Biochemist: The target is a bacterial N-acetyltransferase domain-containing protein: MHIRRFEPRDYDAVVNVILPIQRDEFGFDVTVDHQPDLRIIPEFYQRDLGDFWVAEADGKIVGTIGLVDIGDGLAALRKMFVAAEWRGREHGIAAKLLGLLLATARERGIRAAYLGTTDRFLAAHRFYEKNGFAEVARSDLPASFPVVFIDTKFYVHRLDA

The starting design is a 78-residue minibinder: MSEEFQEEGLIVLKKLKKLIKKTDDEEIEENLEILEKMIENIKKGNEEKFYKYHEKLFLRLYVKYRKLRKPLDFFMKQ

The two are predicted to dock like this:
Amino acid sequence: MHIRRFEPRDYDAVVNVILPIQRDEFGFDVTVDHQPDLRIIPEFYQRDLGDFWVAEADGKIVGTIGLVDIGDGLAALRKMFVAAEWRGREHGIAAKLLGLLLATARERGIRAAYLGTTDRFLAAHRFYEKNGFAEVARSDLPASFPVVFIDTKFYVHRLDA
Amino acid sequence: MSEEFQEEGLIVLKKLKKLIKKTDDEEIEENLEILEKMIENIKKGNEEKFYKYHEKLFLRLYVKYRKLRKPLDFFMKQ
């Protein structure tokens, strides 16, 4: 298993990790049409201070994470997914993806990374809290943070302290 | 499509319309037509068509205009 930056040949594999988790595991009625960022990953994520990474195991993409530059030294974390059969402490894929994202963000001068999530992703809430994210009120989000309609909880990881 | 989504969505689309009108985009008429289709379909509750037009507008404008990113992001489901 290794983690690397997204490349355009990965487009289909990334969707094939993300959509089954969203649709089959968590019951969201979503398609790629609802997530046009997944059609332009280099332009959406891999611009300015942002990036997008994939975890590759057994010749397959099994995990994703994205960092979005939202200006003024701030970033958003999106699209954190790991295929169900590859989860757990044995593999540590989610922690490795997050660790690389945070280390890269710090190296690139990002002062804080924010995220929004929904009540359906309760395991993700615990994961972020264990990894140094603190909950913040919606009113305390930076003006540049792109709040999506379904997000109900928000977190921040400060990188400049 | 919930009544809350339709109500909040229309407010956001109104802001997006004003922002698009401020651009000097060569295809401003086409962009506004796509937006009007979004408005039409959110009013009808046609989620499938709404998101087809949202995606179309997103792909045309998101990278090009930083000021349009927040209202375009609002409708994304993840």

How does it sit?

Structural biologist: Every structure and binding effect described here is computed, not measured. The binder's third helix lies along the target's stretch from Asp33 to Phe44. Its first and fourth helices meet the target loop bearing Pro146 and Phe149, and its C-terminal tail reaches toward the target's Gln35 and Lys79. Each candidate is compared with the parent, the best design so far.

Biochemist: What does Q78N do at the tip of the tail?

Structural biologist: Predicted binding is about the same. Glutamine touches the target's Gln22 and Gln35, and its backbone hydrogen-bonds to Lys79. The shorter asparagine loses the first two contacts but still bonds to Lys79, which may be enough. The parent stays.

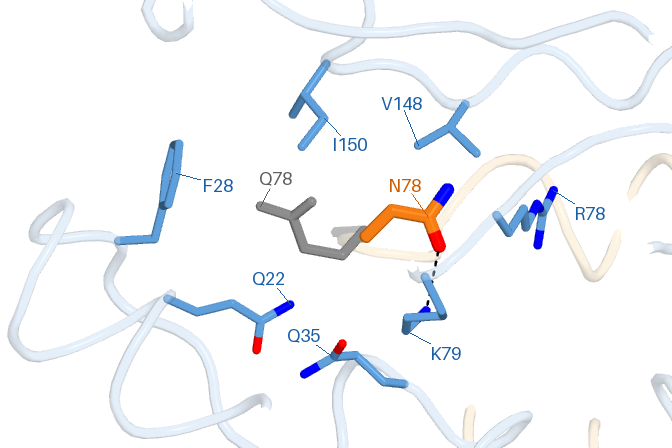
Q78N near the target's Gln22, Gln35 and Lys79, with the old side chain gray, the new one orange and target residues blue. Dashes in these pictures mark polar contacts in a single prediction; only those that persist from model to model count as bonds in the text.

Biochemist: And F58M, in the third helix?

Structural biologist: It comes out far behind in the prediction and is dropped. The phenylalanine ring spans the target's Pro36, Asp37, Ile40 and Phe44, while methionine reaches only Pro36 and Phe44. Both are hydrophobic, but a thin, flexible chain probably cannot cover this patch as a broad ring does.

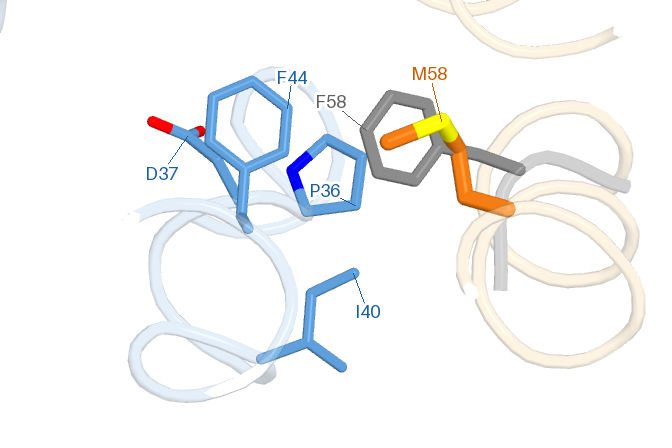
F58M with the target's Pro36, Asp37, Ile40 and Phe44.

Biochemist: What about E4K, in the first helix?

Structural biologist: The prediction is essentially unchanged, so the parent remains. Glutamate and lysine both lie against the target's Phe149, which suggests that charge matters little here.

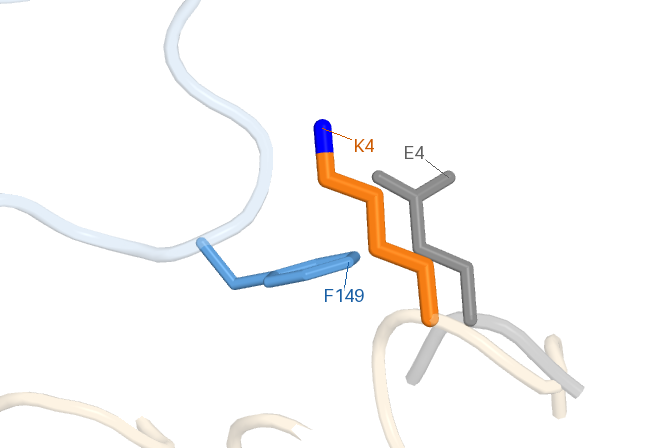
E4K beside the target's Phe149.

Biochemist: And E4S at the same position?

Structural biologist: That also finishes level in the prediction. The small serine only grazes the target's Phe149, so the glutamate's contact seems dispensable. The parent keeps Glu4.

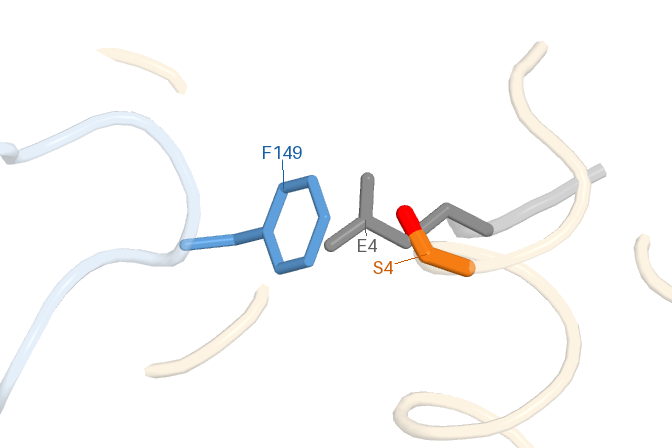
E4S and the target's Phe149.

Biochemist: How does K77Q fare in the tail?

Structural biologist: Predicted binding is stronger, and this candidate becomes the parent. Glutamine gives up lysine's hydrogen bond to the backbone of the target's Asp29, but keeps the contacts with Val30 and His34, including a backbone-to-backbone bond with His34. It adds contact with Gln35 and a backbone bond to Lys79, while the binder's Gln78 trades its Lys79 bond for bonds to Gln22 and Asp151. Removing a positive charge near the target's Lys79 may help the tail settle.

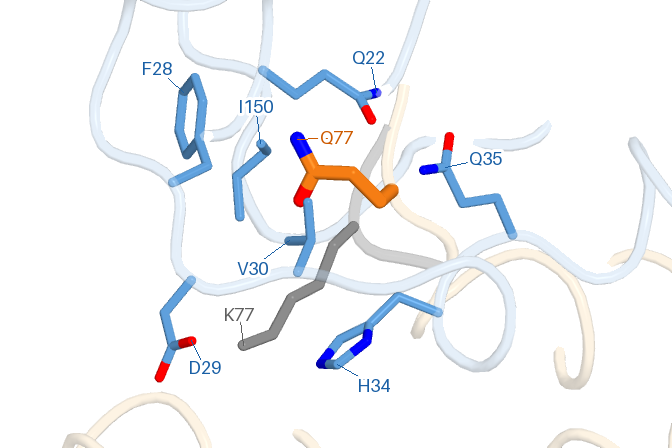
K77Q among the target's Asp29, Val30, His34 and Gln35.

Biochemist: What happens with L59E, in the third helix?

Structural biologist: Predicted binding is much weaker, so leucine stays. It rests on the target's Ile40, whereas glutamate loses that contact and merely brushes Arg39. The opposite charge nearby apparently cannot make up for the lost hydrophobic pairing.

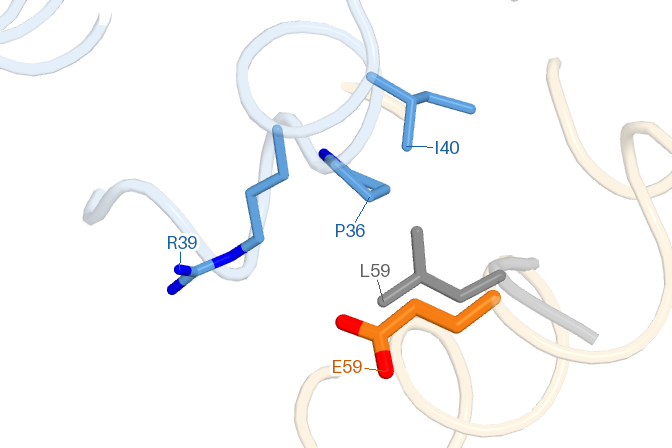
L59E near the target's Pro36, Arg39 and Ile40.

Biochemist: And M76A, at the start of the tail?

Structural biologist: This candidate falls behind in the prediction and is set aside. Methionine lies along the target's Gln35, Pro36 and Asp37, while alanine makes only glancing contact with His34 and Val148. A methyl group is probably too short to fill the space.

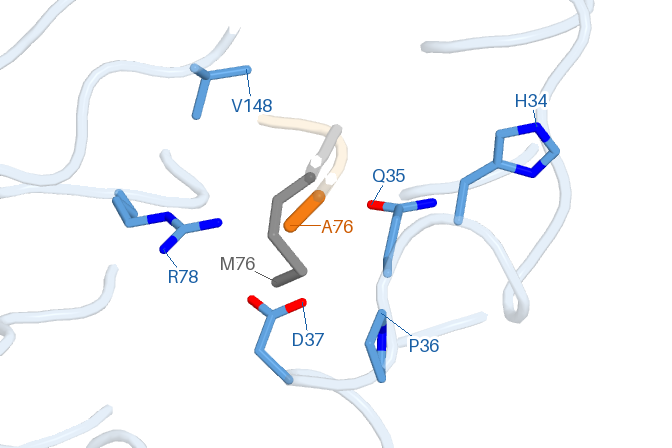
M76A with the target's His34, Gln35, Pro36, Asp37 and Val148.

Biochemist: What does L59K do?

Structural biologist: It trails the parent by a wide margin in the prediction. Leucine's contact with the target's Ile40 disappears, and lysine puts a positive charge beside Arg39. Repulsion may contribute, but since glutamate also fares badly, losing the hydrophobic side chain is the likelier shared cause. Leu59 is retained.

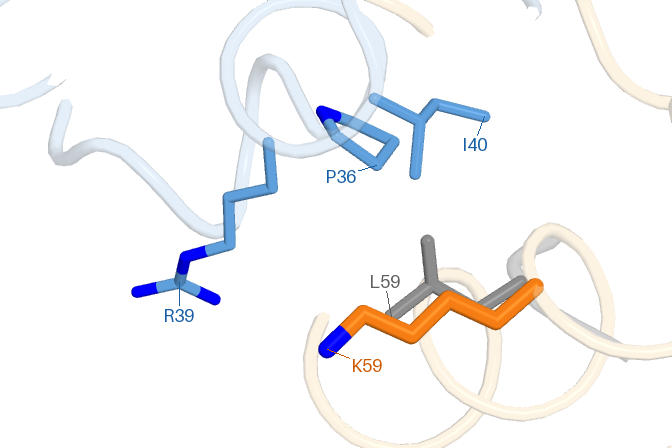
L59K near the target's Pro36, Arg39 and Ile40.

Biochemist: How about F5Y, in the first helix?

Structural biologist: Predicted binding is weaker, and phenylalanine stays. Either ring meets the target's Phe149, although with tyrosine the binder's Lys70 loses contact with Ser144. The added hydroxyl may be awkward to accommodate, but the contacts offer no clear explanation.

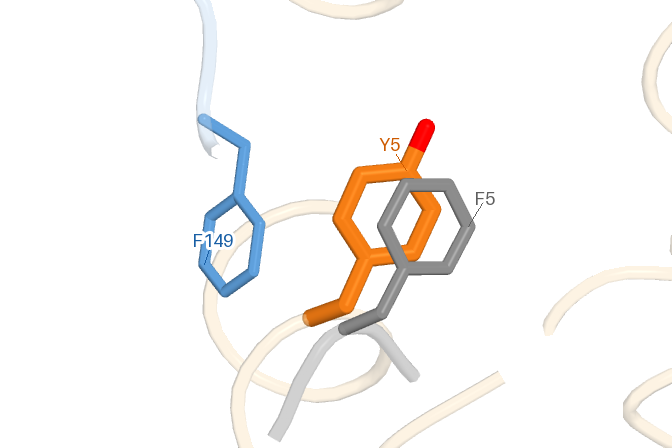
F5Y beside the target's Phe149.

Biochemist: And E8P, a turn further along?

Structural biologist: It comes out behind in the prediction and is not kept. Proline touches the target's Phe149, as glutamate does, so the contacts do not account for the drop. Proline lacks the amide hydrogen needed for helical hydrogen bonding, and it may disturb the first helix.

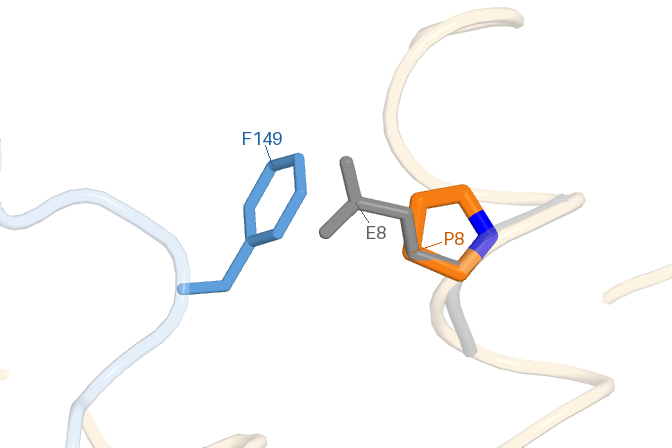
E8P beside the target's Phe149.

Biochemist: What about D73G, in the fourth helix?

Structural biologist: There is no real change in the prediction, so the parent stands. Aspartate forms a salt bridge with the target's Arg78 and touches Pro146. Glycine loses both and just skims Val148, while the binder's Met76 gains contact with Phe44 and Gln77 a backbone bond to Arg78. Either those gains compensate or the salt bridge is worth little overall.

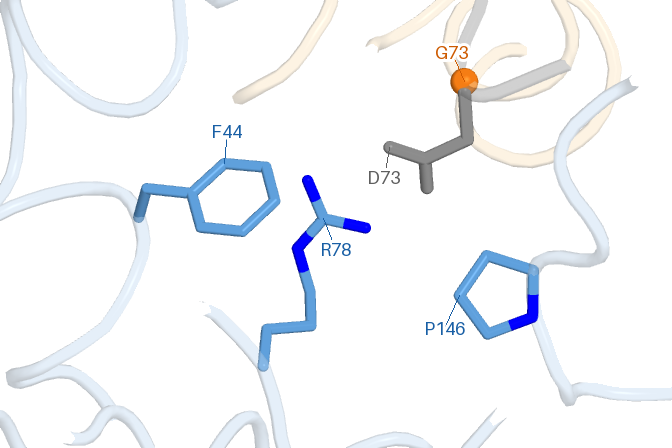
D73G with the target's Phe44, Arg78 and Pro146.

Biochemist: What does Q77P do to the tail?

Structural biologist: It moves ahead in the prediction and is the new parent. Proline keeps glutamine's contacts with the target's Val30, His34 and Gln35, though the backbone bonds to His34 and Lys79 go. The binder's Leu59 also gains contact with Pro36. A nonpolar side chain may suit this spot better, and here proline sits in a loop, with no helix to interrupt.

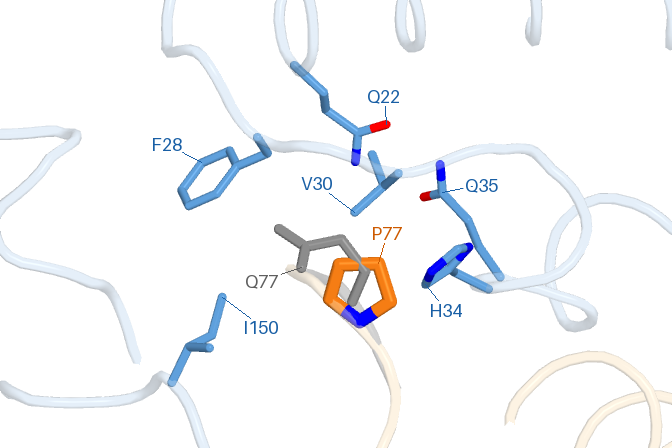
Q77P among the target's Val30, His34 and Gln35.

Biochemist: And D73V?

Structural biologist: Predicted binding is far stronger, and the substitution is carried forward. Valine gives up the salt bridge to the target's Arg78, keeps Pro146 and adds Phe44. Around it, the binder's Phe58 gains contact with Ile40, Lys70 with Phe145 and Phe74 with Val148, though Leu59 loses Pro36 and Pro77 loses Val30. Glycine removes the charge too, without benefit in the earlier parent, so the gain probably comes from fitting a hydrophobic group between the target's Phe44 and Pro146.

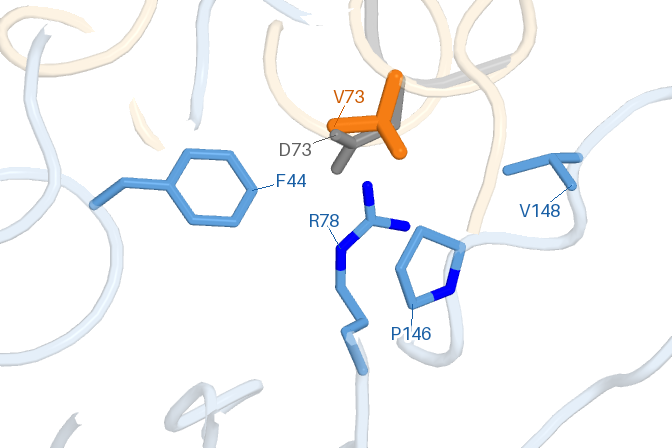
D73V with the target's Phe44, Arg78, Pro146 and Val148.

Biochemist: How does P77L compare?

Structural biologist: The two are about even in the prediction, so proline stays. In this parent, proline touches the target's His34 and Gln35, and its backbone bonds to Arg78 and Lys79. Leucine keeps those bonds and Gln35, exchanging His34 for Val30 and Ile150. The binder's Lys70, Phe74 and Gln78 lose some contact, which may offset any gain.

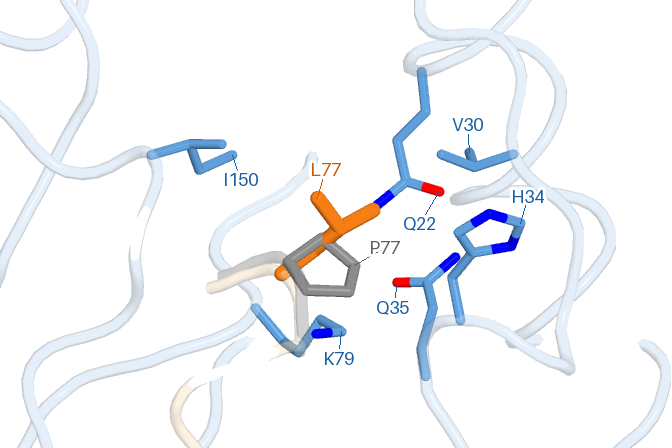
P77L among the target's Val30, His34, Gln35, Lys79 and Ile150.

Biochemist: What about E8M, in the first helix?

Structural biologist: Predicted binding holds steady, and the parent is unchanged. Methionine meets the target's Phe149 just as glutamate does. Both suit a helix, which fits the idea that proline's trouble here lies in the backbone.

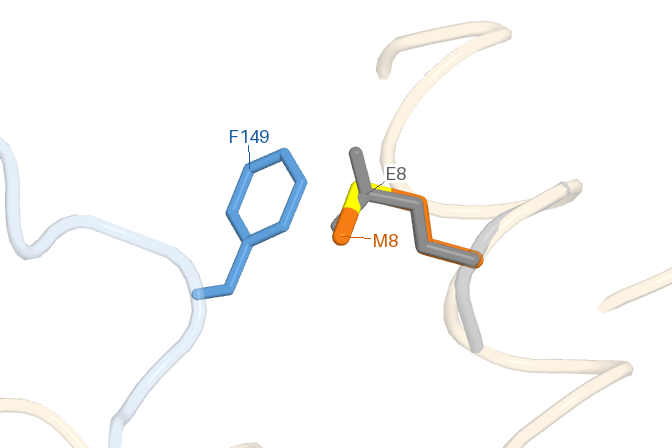
E8M beside the target's Phe149.

Biochemist: And S2T, near the N-terminus?

Structural biologist: It makes no appreciable difference to the prediction and is not adopted. Serine and threonine both sit at the fringe of the interface, hardly reaching the target's Phe149. The binder's Lys70 loses contact with Phe145 at no evident cost.

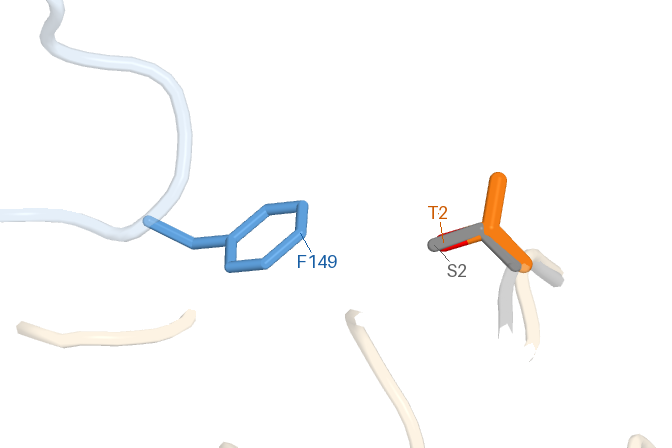
S2T and the target's Phe149.

Biochemist: What does P77I do?

Structural biologist: It ties with the parent in the prediction, so proline remains. Isoleucine keeps proline's contacts and adds the target's Phe28, Val30 and Ile150, plus a backbone bond with His34. However, the binder's Lys70 loses Phe145, Phe74 loses Val148 and Gln78 loses its bond to Lys79. As with leucine, local gains seem to be balanced elsewhere, and proline's rigidity appears not to be essential.

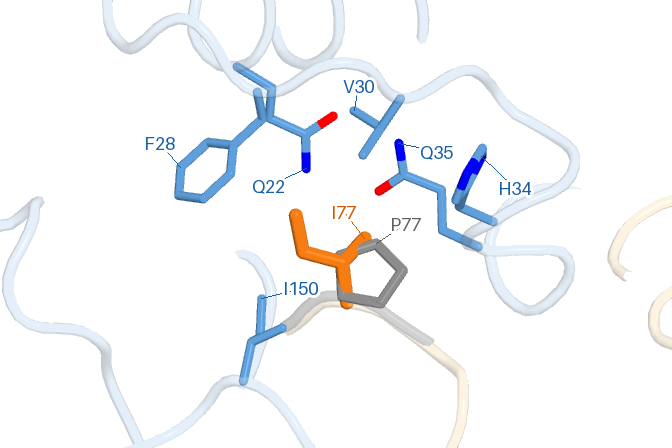
P77I among the target's Phe28, Val30, His34, Gln35 and Ile150.

Biochemist: And Q78T, at the tip of the tail?

Structural biologist: Predicted binding is much the same, and glutamine stays. It now hydrogen-bonds to the target's Arg78, Asp151 and Lys79, and touches Gly116 and Val148. Threonine retains only the bonds to Asp151 and Lys79, so a smaller polar residue seems sufficient.

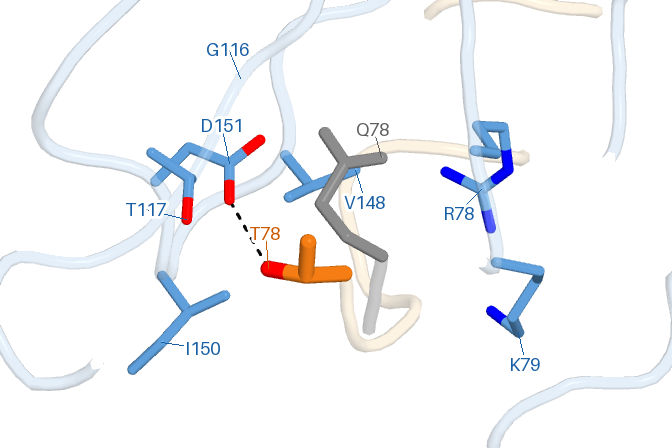
Q78T with the target's Arg78, Lys79, Gly116, Val148 and Asp151.

Biochemist: Which design is best overall?

Structural biologist: The one carrying D73V and K77P, the latter reached by way of glutamine. It comes out far ahead of the start in the prediction, and its interface is modelled with confidence.

Its sequence is: MSEEFQEEGLIVLKKLKKLIKKTDDEEIEENLEILEKMIENIKKGNEEKFYKYHEKLFLRLYVKYRKLRKPLVFFMPQ

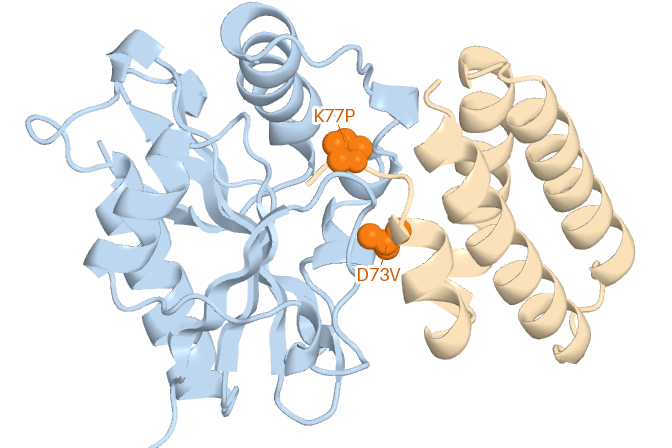
The final complex, with the target pale blue, the binder pale orange and the side chains that differ from the start as orange spheres.

Biochemist: So what does this target want from a binder?

Structural biologist: The predictions favor hydrophobic coverage of the target's Pro36, Ile40, Phe44 and Pro146. On the binder, that means a broad ring at 58, a nonpolar residue like leucine at 59, valine at 73 and a side chain with methionine's reach at 76. Position 77 does best with nonpolar proline, leucine or isoleucine, and phenylalanine is preferred at 5, against the target's Phe149. The binder's Glu55 salt bridge to Arg39 and Phe74 backbone bond to Phe149 persist, but no substitution tests them.

Positions 2 and 4 look tolerant, 8 accepts methionine, and 78 accepts smaller polar residues. The predictions argue against either charge at 59, slimmer side chains at 58 or 76, tyrosine at 5, proline at 8, and keeping a salt bridge at 73 where a hydrophobic contact can take its place.